The target is 5-formyltetrahydrofolate cyclo-ligase from Lachnospiraceae.

Target sequence: MSPGRREELSREMAGLLFSCPLYINAKKVFCYVSFRDEAETFHILEESLRRGKRTAVPKVLGKREMEFYYIQNLDQLTPGTFGIPEPAGPPAEEAVPDEDTLIIMPGAAFDCRGNRLGYGGGYYDTYLSRFPLCRRAALCFPEQLIPSVPAEPSDIPAEIIITGKEIIECLPDCQKIR

Starting minibinder sequence: MPPVFRLGGPLADYDDEELERNIRRYRRVARRNGLDLAIRRPDGRILIRNPPEDMSAREKRRRFGDDVEIVVVERR

A model of the two together, with the target as the first chain:
Amino acid sequence: MSPGRREELSREMAGLLFSCPLYINAKKVFCYVSFRDEAETFHILEESLRRGKRTAVPKVLGKREMEFYYIQNLDQLTPGTFGIPEPAGPPAEEAVPDEDTLIIMPGAAFDCRGNRLGYGGGYYDTYLSRFPLCRRAALCFPEQLIPSVPAEPSDIPAEIIITGKEIIECLPDCQKIR
Amino acid sequence: MPPVFRLGGPLADYDDEELERNIRRYRRVARRNGLDLAIRRPDGRILIRNPPEDMSAREKRRRFGDDVEIVVVERR
Repeated sequence: MSPGRREELSREMAGLLFSCPLYINAKKVFCYVSFRDEAETFHILEESLRRGKRTAVPKVLGKREMEFYYIQNLDQLTPGTFGIPEPAGPPAEEAVPDEDTLIIMPGAAFDCRGNRLGYGGGYYDTYLSRFPLCRRAALCFPEQLIPSVPAEPSDIPAEIIITGKEIIECLPDCQKIR
Repeated sequence: MPPVFRLGGPLADYDDEELERNIRRYRRVARRNGLDLAIRRPDGRILIRNPPEDMSAREKRRRFGDDVEIVVVERR
């Protein structure tokens, strides 16, 4: 995917997110910081801060160990583990998700039931198992939406998927075939 | 042809056990969706489609190098 197309789709995803009730009603937004060819999240982070939402980004602390930390602005981010921007120095405050929190997550692939194939580190699978009350949205390019992602019983699916063209409400009986 | 999806980084980003586990999962997802697992160079050239299941992570590193990536692509 070209950088120009990625930027265009990412802006469309952000626009759809900003109009959805899940985002509008969230008081806290925990969102990944985009890297390489991921859907770009800087507009989402900036808008969340501007709207007064408590905004947090992840920091890798060890193997399969990740926590979210609140930020006040994007200037706090410096390259960290894997070159991914993370809060520099001592984090001001560890962010713990609750029912008022929307977690916006990446993935390698998704199906319409919200099942997620991660990038191989296990970070989100481990994190989400600790916090069942939070709300969950995924950003997914149309190409990354596939008919079936096998799920383990302990996996926690996304509630919605935003593809840049549409918002998919994830239901257990959804059947989409590419 | 661009990949449908890919593992998050080159082989160098993973230890052997992680790589074995991730390749097994990606192969399973590819098969379930009628797609091919492949090894791709940074320049986009596909080196092999559906490498043998008995080729270990260590053997993949030796044969293809650490800078290649695991991708899932459309079947021919």

Every structure and every effect on binding described here comes from computation, not from experiment.

Trial 1. Binder F5, on the first strand, rests against target A108, A109, L117 and I146. Does F5→L reduce the binder's affinity for the target?

Prediction: Yes, affinity seems to fall sharply, so the starting design remains the incumbent, the best so far. No reliable bound arrangement emerges. Leucine is probably too small to fill this hydrophobic patch.

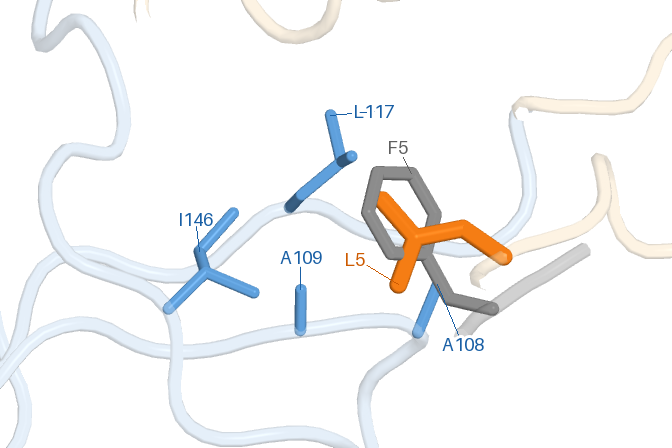
F5→L, with the old side chain in gray, the new one in orange, and target A108, A109, L117 and I146 in blue. Here and below, any dashes link polar atoms that lie close in one sampled model; the description keeps to bonds found in a majority of the models.

Trial 2. Binder L7, in a loop, grazes target Y119 and G120, while Y26, on the first helix, touches target L117 and hydrogen-bonds to the G118 backbone. Evaluate L7→F/Y26→R: better binder, worse binder, or equivalent?

Prediction: A much worse binder. R26 keeps tyrosine's partners and some contacts form elsewhere, but binder G8 and R25 lose hydrogen bonds to the target backbone. A charge beside target L117 may be costly, though neither substitution is tested alone.

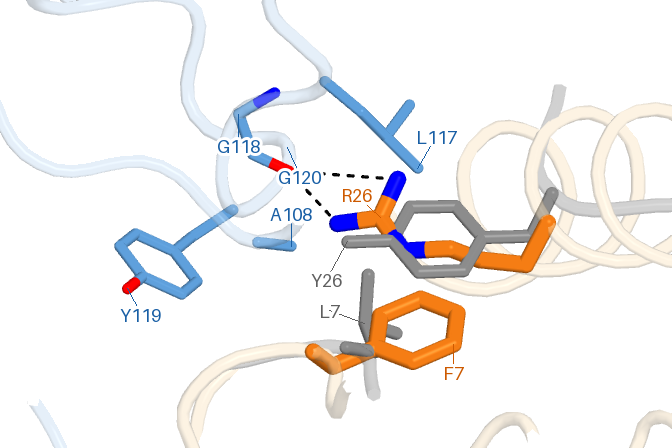
L7→F/Y26→R near target L117, G118, Y119 and G120.

Trial 3. Binder F5 occupies the hydrophobic patch, and R25, on the helix, touches target L117 and hydrogen-bonds to the R116 backbone. What does F5→M/R25→Y do to the interaction?

Prediction: It loosens the interaction greatly, leaving the binder's placement uncertain. Flexible methionine may replace the ring poorly, but tyrosine could share the blame.

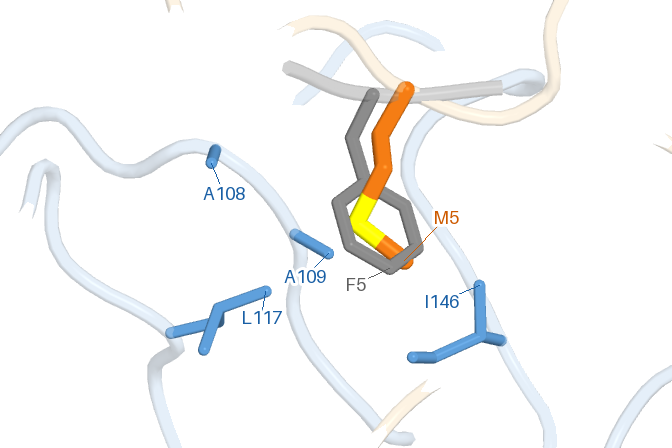
F5→M beside target A108, A109, L117 and I146.

Trial 4. Binder L7 skims target Y119 and G120, and the helical E18 leans on target K63. Does L7→F/E18→L reduce affinity?

Prediction: Yes, affinity seems to decrease. F7 finds no lasting partner, L18 only brushes target G120, and binder G8 and N22 lose their hydrogen bonds to the backbone of target Y119 and G120. Either substitution might unsettle the fit along this loop.

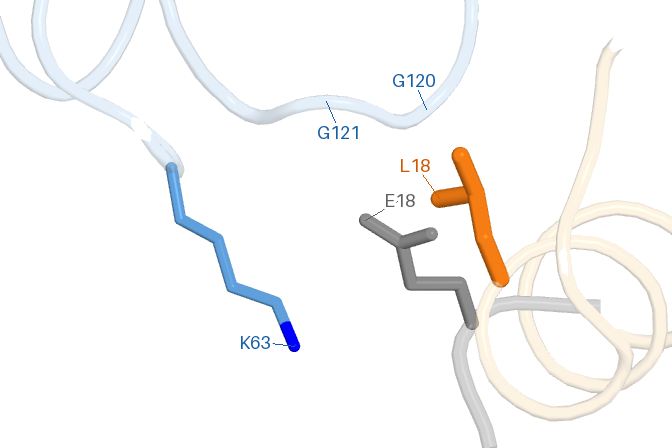
E18→L with target K63, G120 and G121.

Trial 5. On the binder's helix, R25 contacts target R116 and L117, while R32 hydrogen-bonds to target S148 and lies against P150. Is the R25→K/R32→A binder better, worse, or equivalent?

Prediction: Better, and it becomes the incumbent. K25 still touches target L117 and A32 still touches P150, but both positions lose their hydrogen bonds. The contacts do not explain the gain.

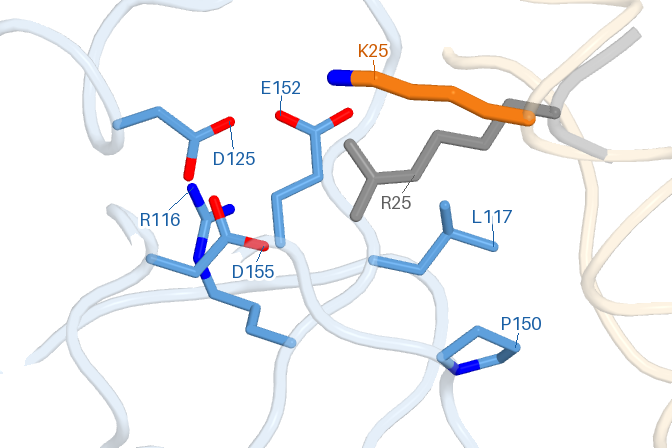
R25→K among target R116, L117, P150, E152 and D155.

Trial 6. Binder L7 lightly touches target Y119 and G120, and V29, on the helix, nestles against target L117 and P150. What does L7→I/V29→N do to the interaction?

Prediction: It loosens the interaction severely, and no dependable complex forms in the model. Polar asparagine plausibly suits these nonpolar neighbours badly, although I7 may contribute.

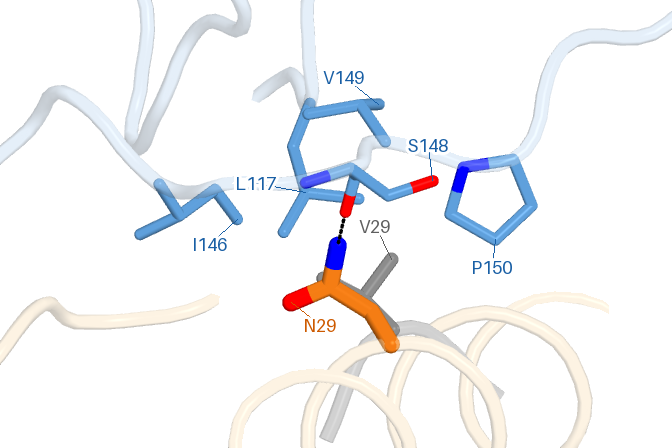
V29→N near target L117, I146 and P150.

Trial 7. The backbone of binder G8, in a loop, hydrogen-bonds to target R36 and to the backbone of Y119. Does G8→R reduce affinity?

Prediction: No, affinity seems to increase, and R8 joins K25 and A32 in the incumbent. The bond to target R36 goes, but R8 keeps the Y119 backbone bond, lies against Y119 and forms a salt bridge with target E38. The long, charged side chain likely helps by reaching surface that glycine cannot.

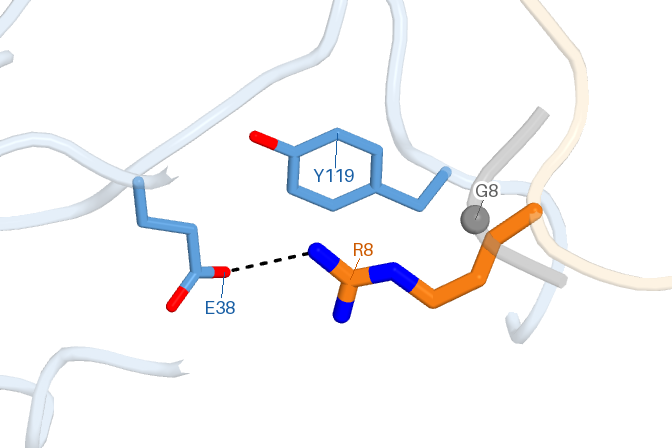
G8→R with target E38 and Y119.

Trial 8. Binder L7 sits at the fringe of target Y119 and G120, while V29 meets target L117 and P150. Evaluate L7→V/V29→W: better, worse, or equivalent?

Prediction: A far worse binder, with no trustworthy placement. Tryptophan may be too bulky for valine's space, though its effect cannot be separated from that of V7.

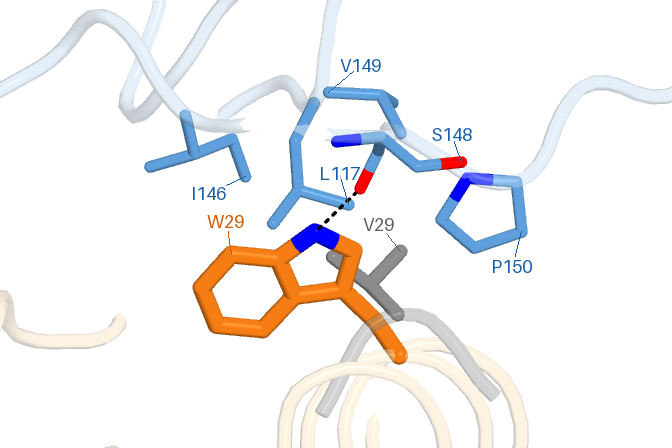
V29→W near target L117, I146 and P150.

Trial 9. Binder loop residues M1 and R41 have no stable contact with the target. What does M1→S/R41→D do to the interaction?

Prediction: It loosens the interaction. Neither new residue engages the target, so contacts offer no explanation. Reversing a charge might affect the binder's fold or its long-range electrostatics.

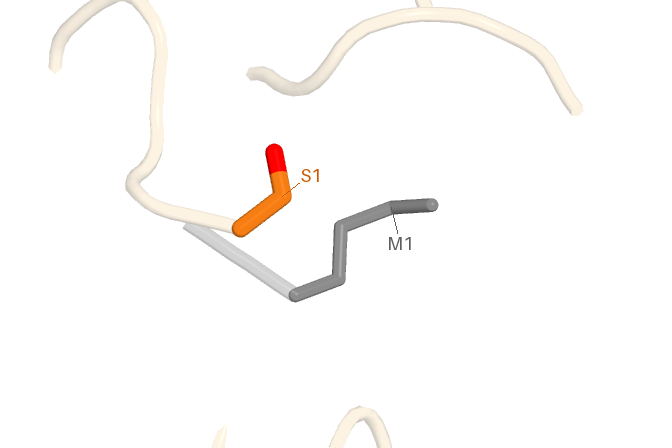
M1→S, with no target residue close enough to draw.

Trial 10. In the incumbent, which now carries R8, K25 and A32, F5 still touches target A108, A109, L117 and I146. Does F5→L reduce affinity here?

Prediction: Yes, affinity seems to decrease. L5 reaches only target A109, and binder N33 loses touch with target I146. This again suggests that leucine underfills the patch.

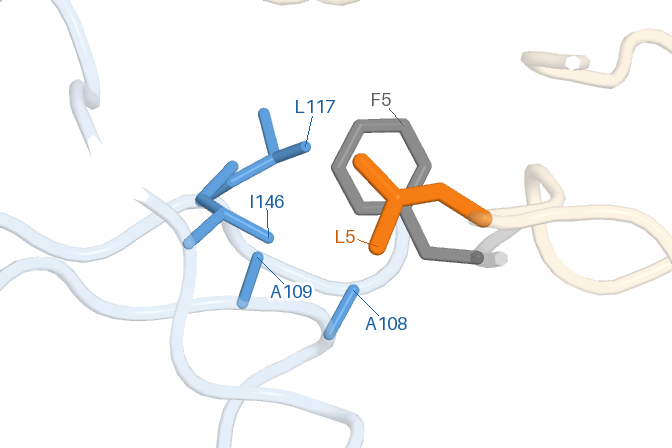
F5→L beside target A108, A109, L117 and I146.

Trial 11. Binder N33, on the helix, touches target I146 and S148 and hydrogen-bonds to the S148 backbone. Does N33→L give a better, worse, or equivalent binder?

Prediction: A worse binder. L33 contacts target I146 and P147 but loses S148, while binder F5 and A32 part from target L117 and P150, respectively. Nonpolar contact apparently cannot replace the amide's hydrogen bond.

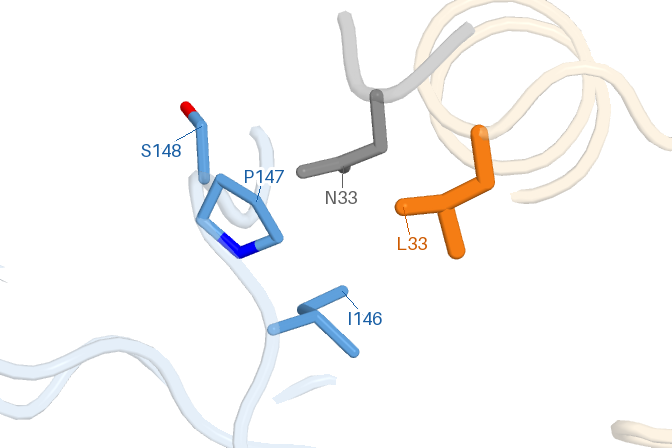
N33→L with target I146, P147 and S148.

Trial 12. The incumbent retains N33 against target I146 and S148. What does N33→F do to the interaction?

Prediction: It loosens the interaction drastically, and the binder cannot be placed with confidence. Like leucine, phenylalanine offers no side-chain hydrogen bond, and its ring may also crowd the target loop.

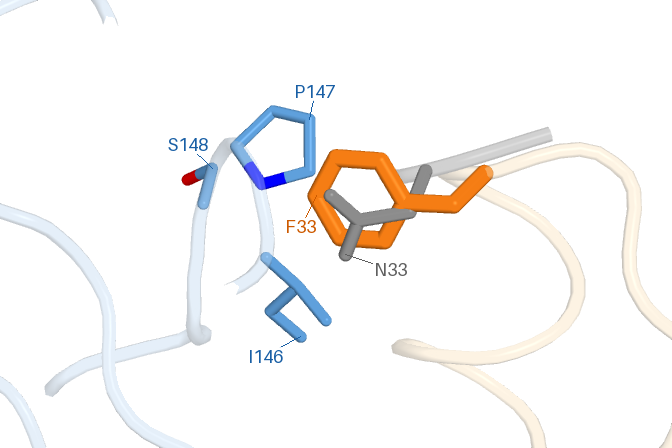
N33→F with target I146, P147 and S148.

Trial 13. Binder F5 covers target A108, A109, L117 and I146, while K25 touches only target L117. Does F5→L/K25→R reduce affinity?

Prediction: No, affinity seems steady, and the incumbent stays. L5 holds only target A108 and A109. R25, however, touches target L117 and E152, hydrogen-bonds to the R116 and P150 backbones, and forms a salt bridge with D155. Since F5→L alone fares worse, arginine appears to offset its cost.

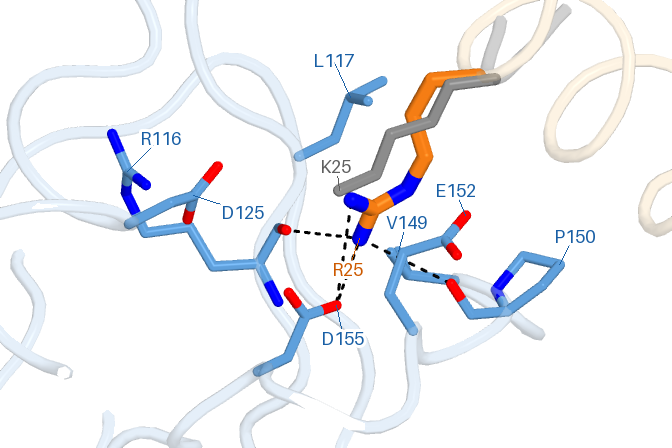
K25→R among target R116, L117, P150, E152 and D155.

Trial 14. Binder K25 still rests on target L117. Evaluate K25→R alone: better binder, worse binder, or equivalent?

Prediction: A better binder, and the new incumbent. R25 keeps target L117, hydrogen-bonds to the P150 backbone and forms salt bridges with E152 and D155. Its broad guanidinium group probably links partners that lysine misses. This hints that R32→A drives the gain in trial 5, although it is never tested alone.

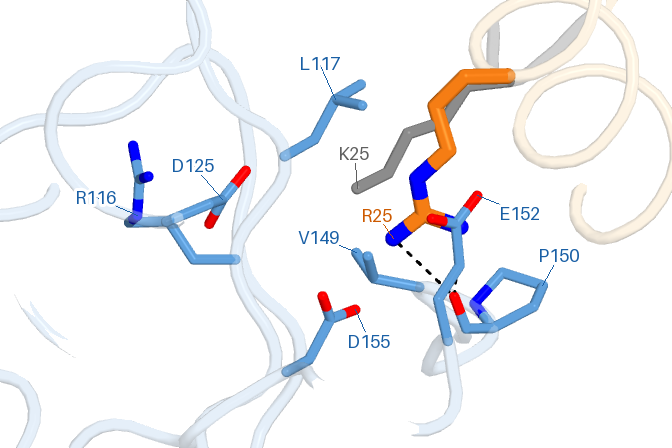
K25→R near target L117, P150, E152 and D155.

Trial 15. With R25 restored, binder F5 remains against target A108, A109, L117 and I146. What does F5→D do to the interaction?

Prediction: It loosens the interaction greatly. D5 keeps only target A108 and lies near the negatively charged target D37. Lost hydrophobic contact and charge repulsion are the likely causes.

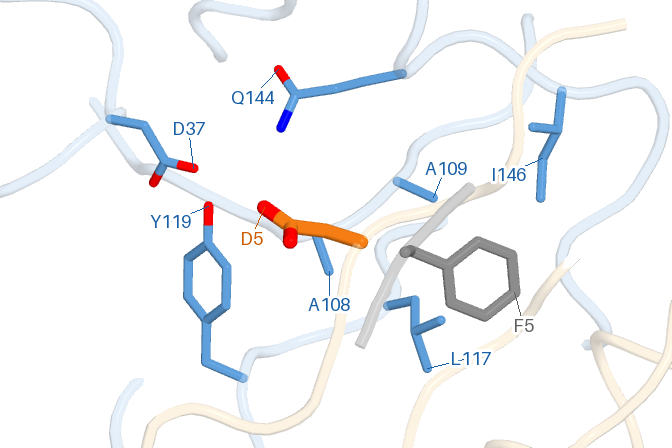
F5→D with target D37, A108, A109, L117 and I146.

The best design overall comes from trial 14. It differs from the start by G8→R/R32→A and is predicted to bind far better.

Final sequence: MPPVFRLRGPLADYDDEELERNIRRYRRVARANGLDLAIRRPDGRILIRNPPEDMSAREKRRRFGDDVEIVVVERR

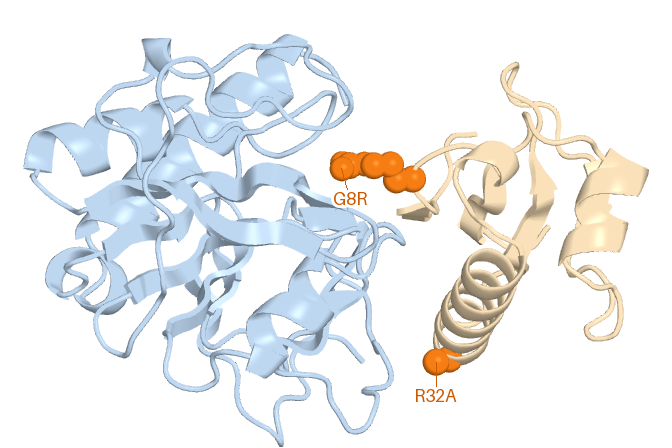
The final complex, with the target in pale blue, the binder in pale orange and the side chains from G8→R/R32→A as orange spheres.

For this target, the predictions favor a hydrophobic centre: binder F5 against target A108, A109, L117 and I146, with Y26 and the compact V29 also meeting target L117. Around it, they favor arginine at binder position 8, reaching target E38 and Y119, and at position 25, reaching target E152 and D155. Alanine suffices at binder position 32, while position 33 does best with asparagine, bonded to the target's S148 backbone. Hydrogen bonds to the backbone of target G118, Y119 and G120 also appear worth preserving.

The predictions disfavor smaller or acidic side chains at binder position 5 and hydrophobic ones at 33. Less certainly, because the evidence comes from paired substitutions, they also disfavor arginine at 26 and polar or bulky residues at 29.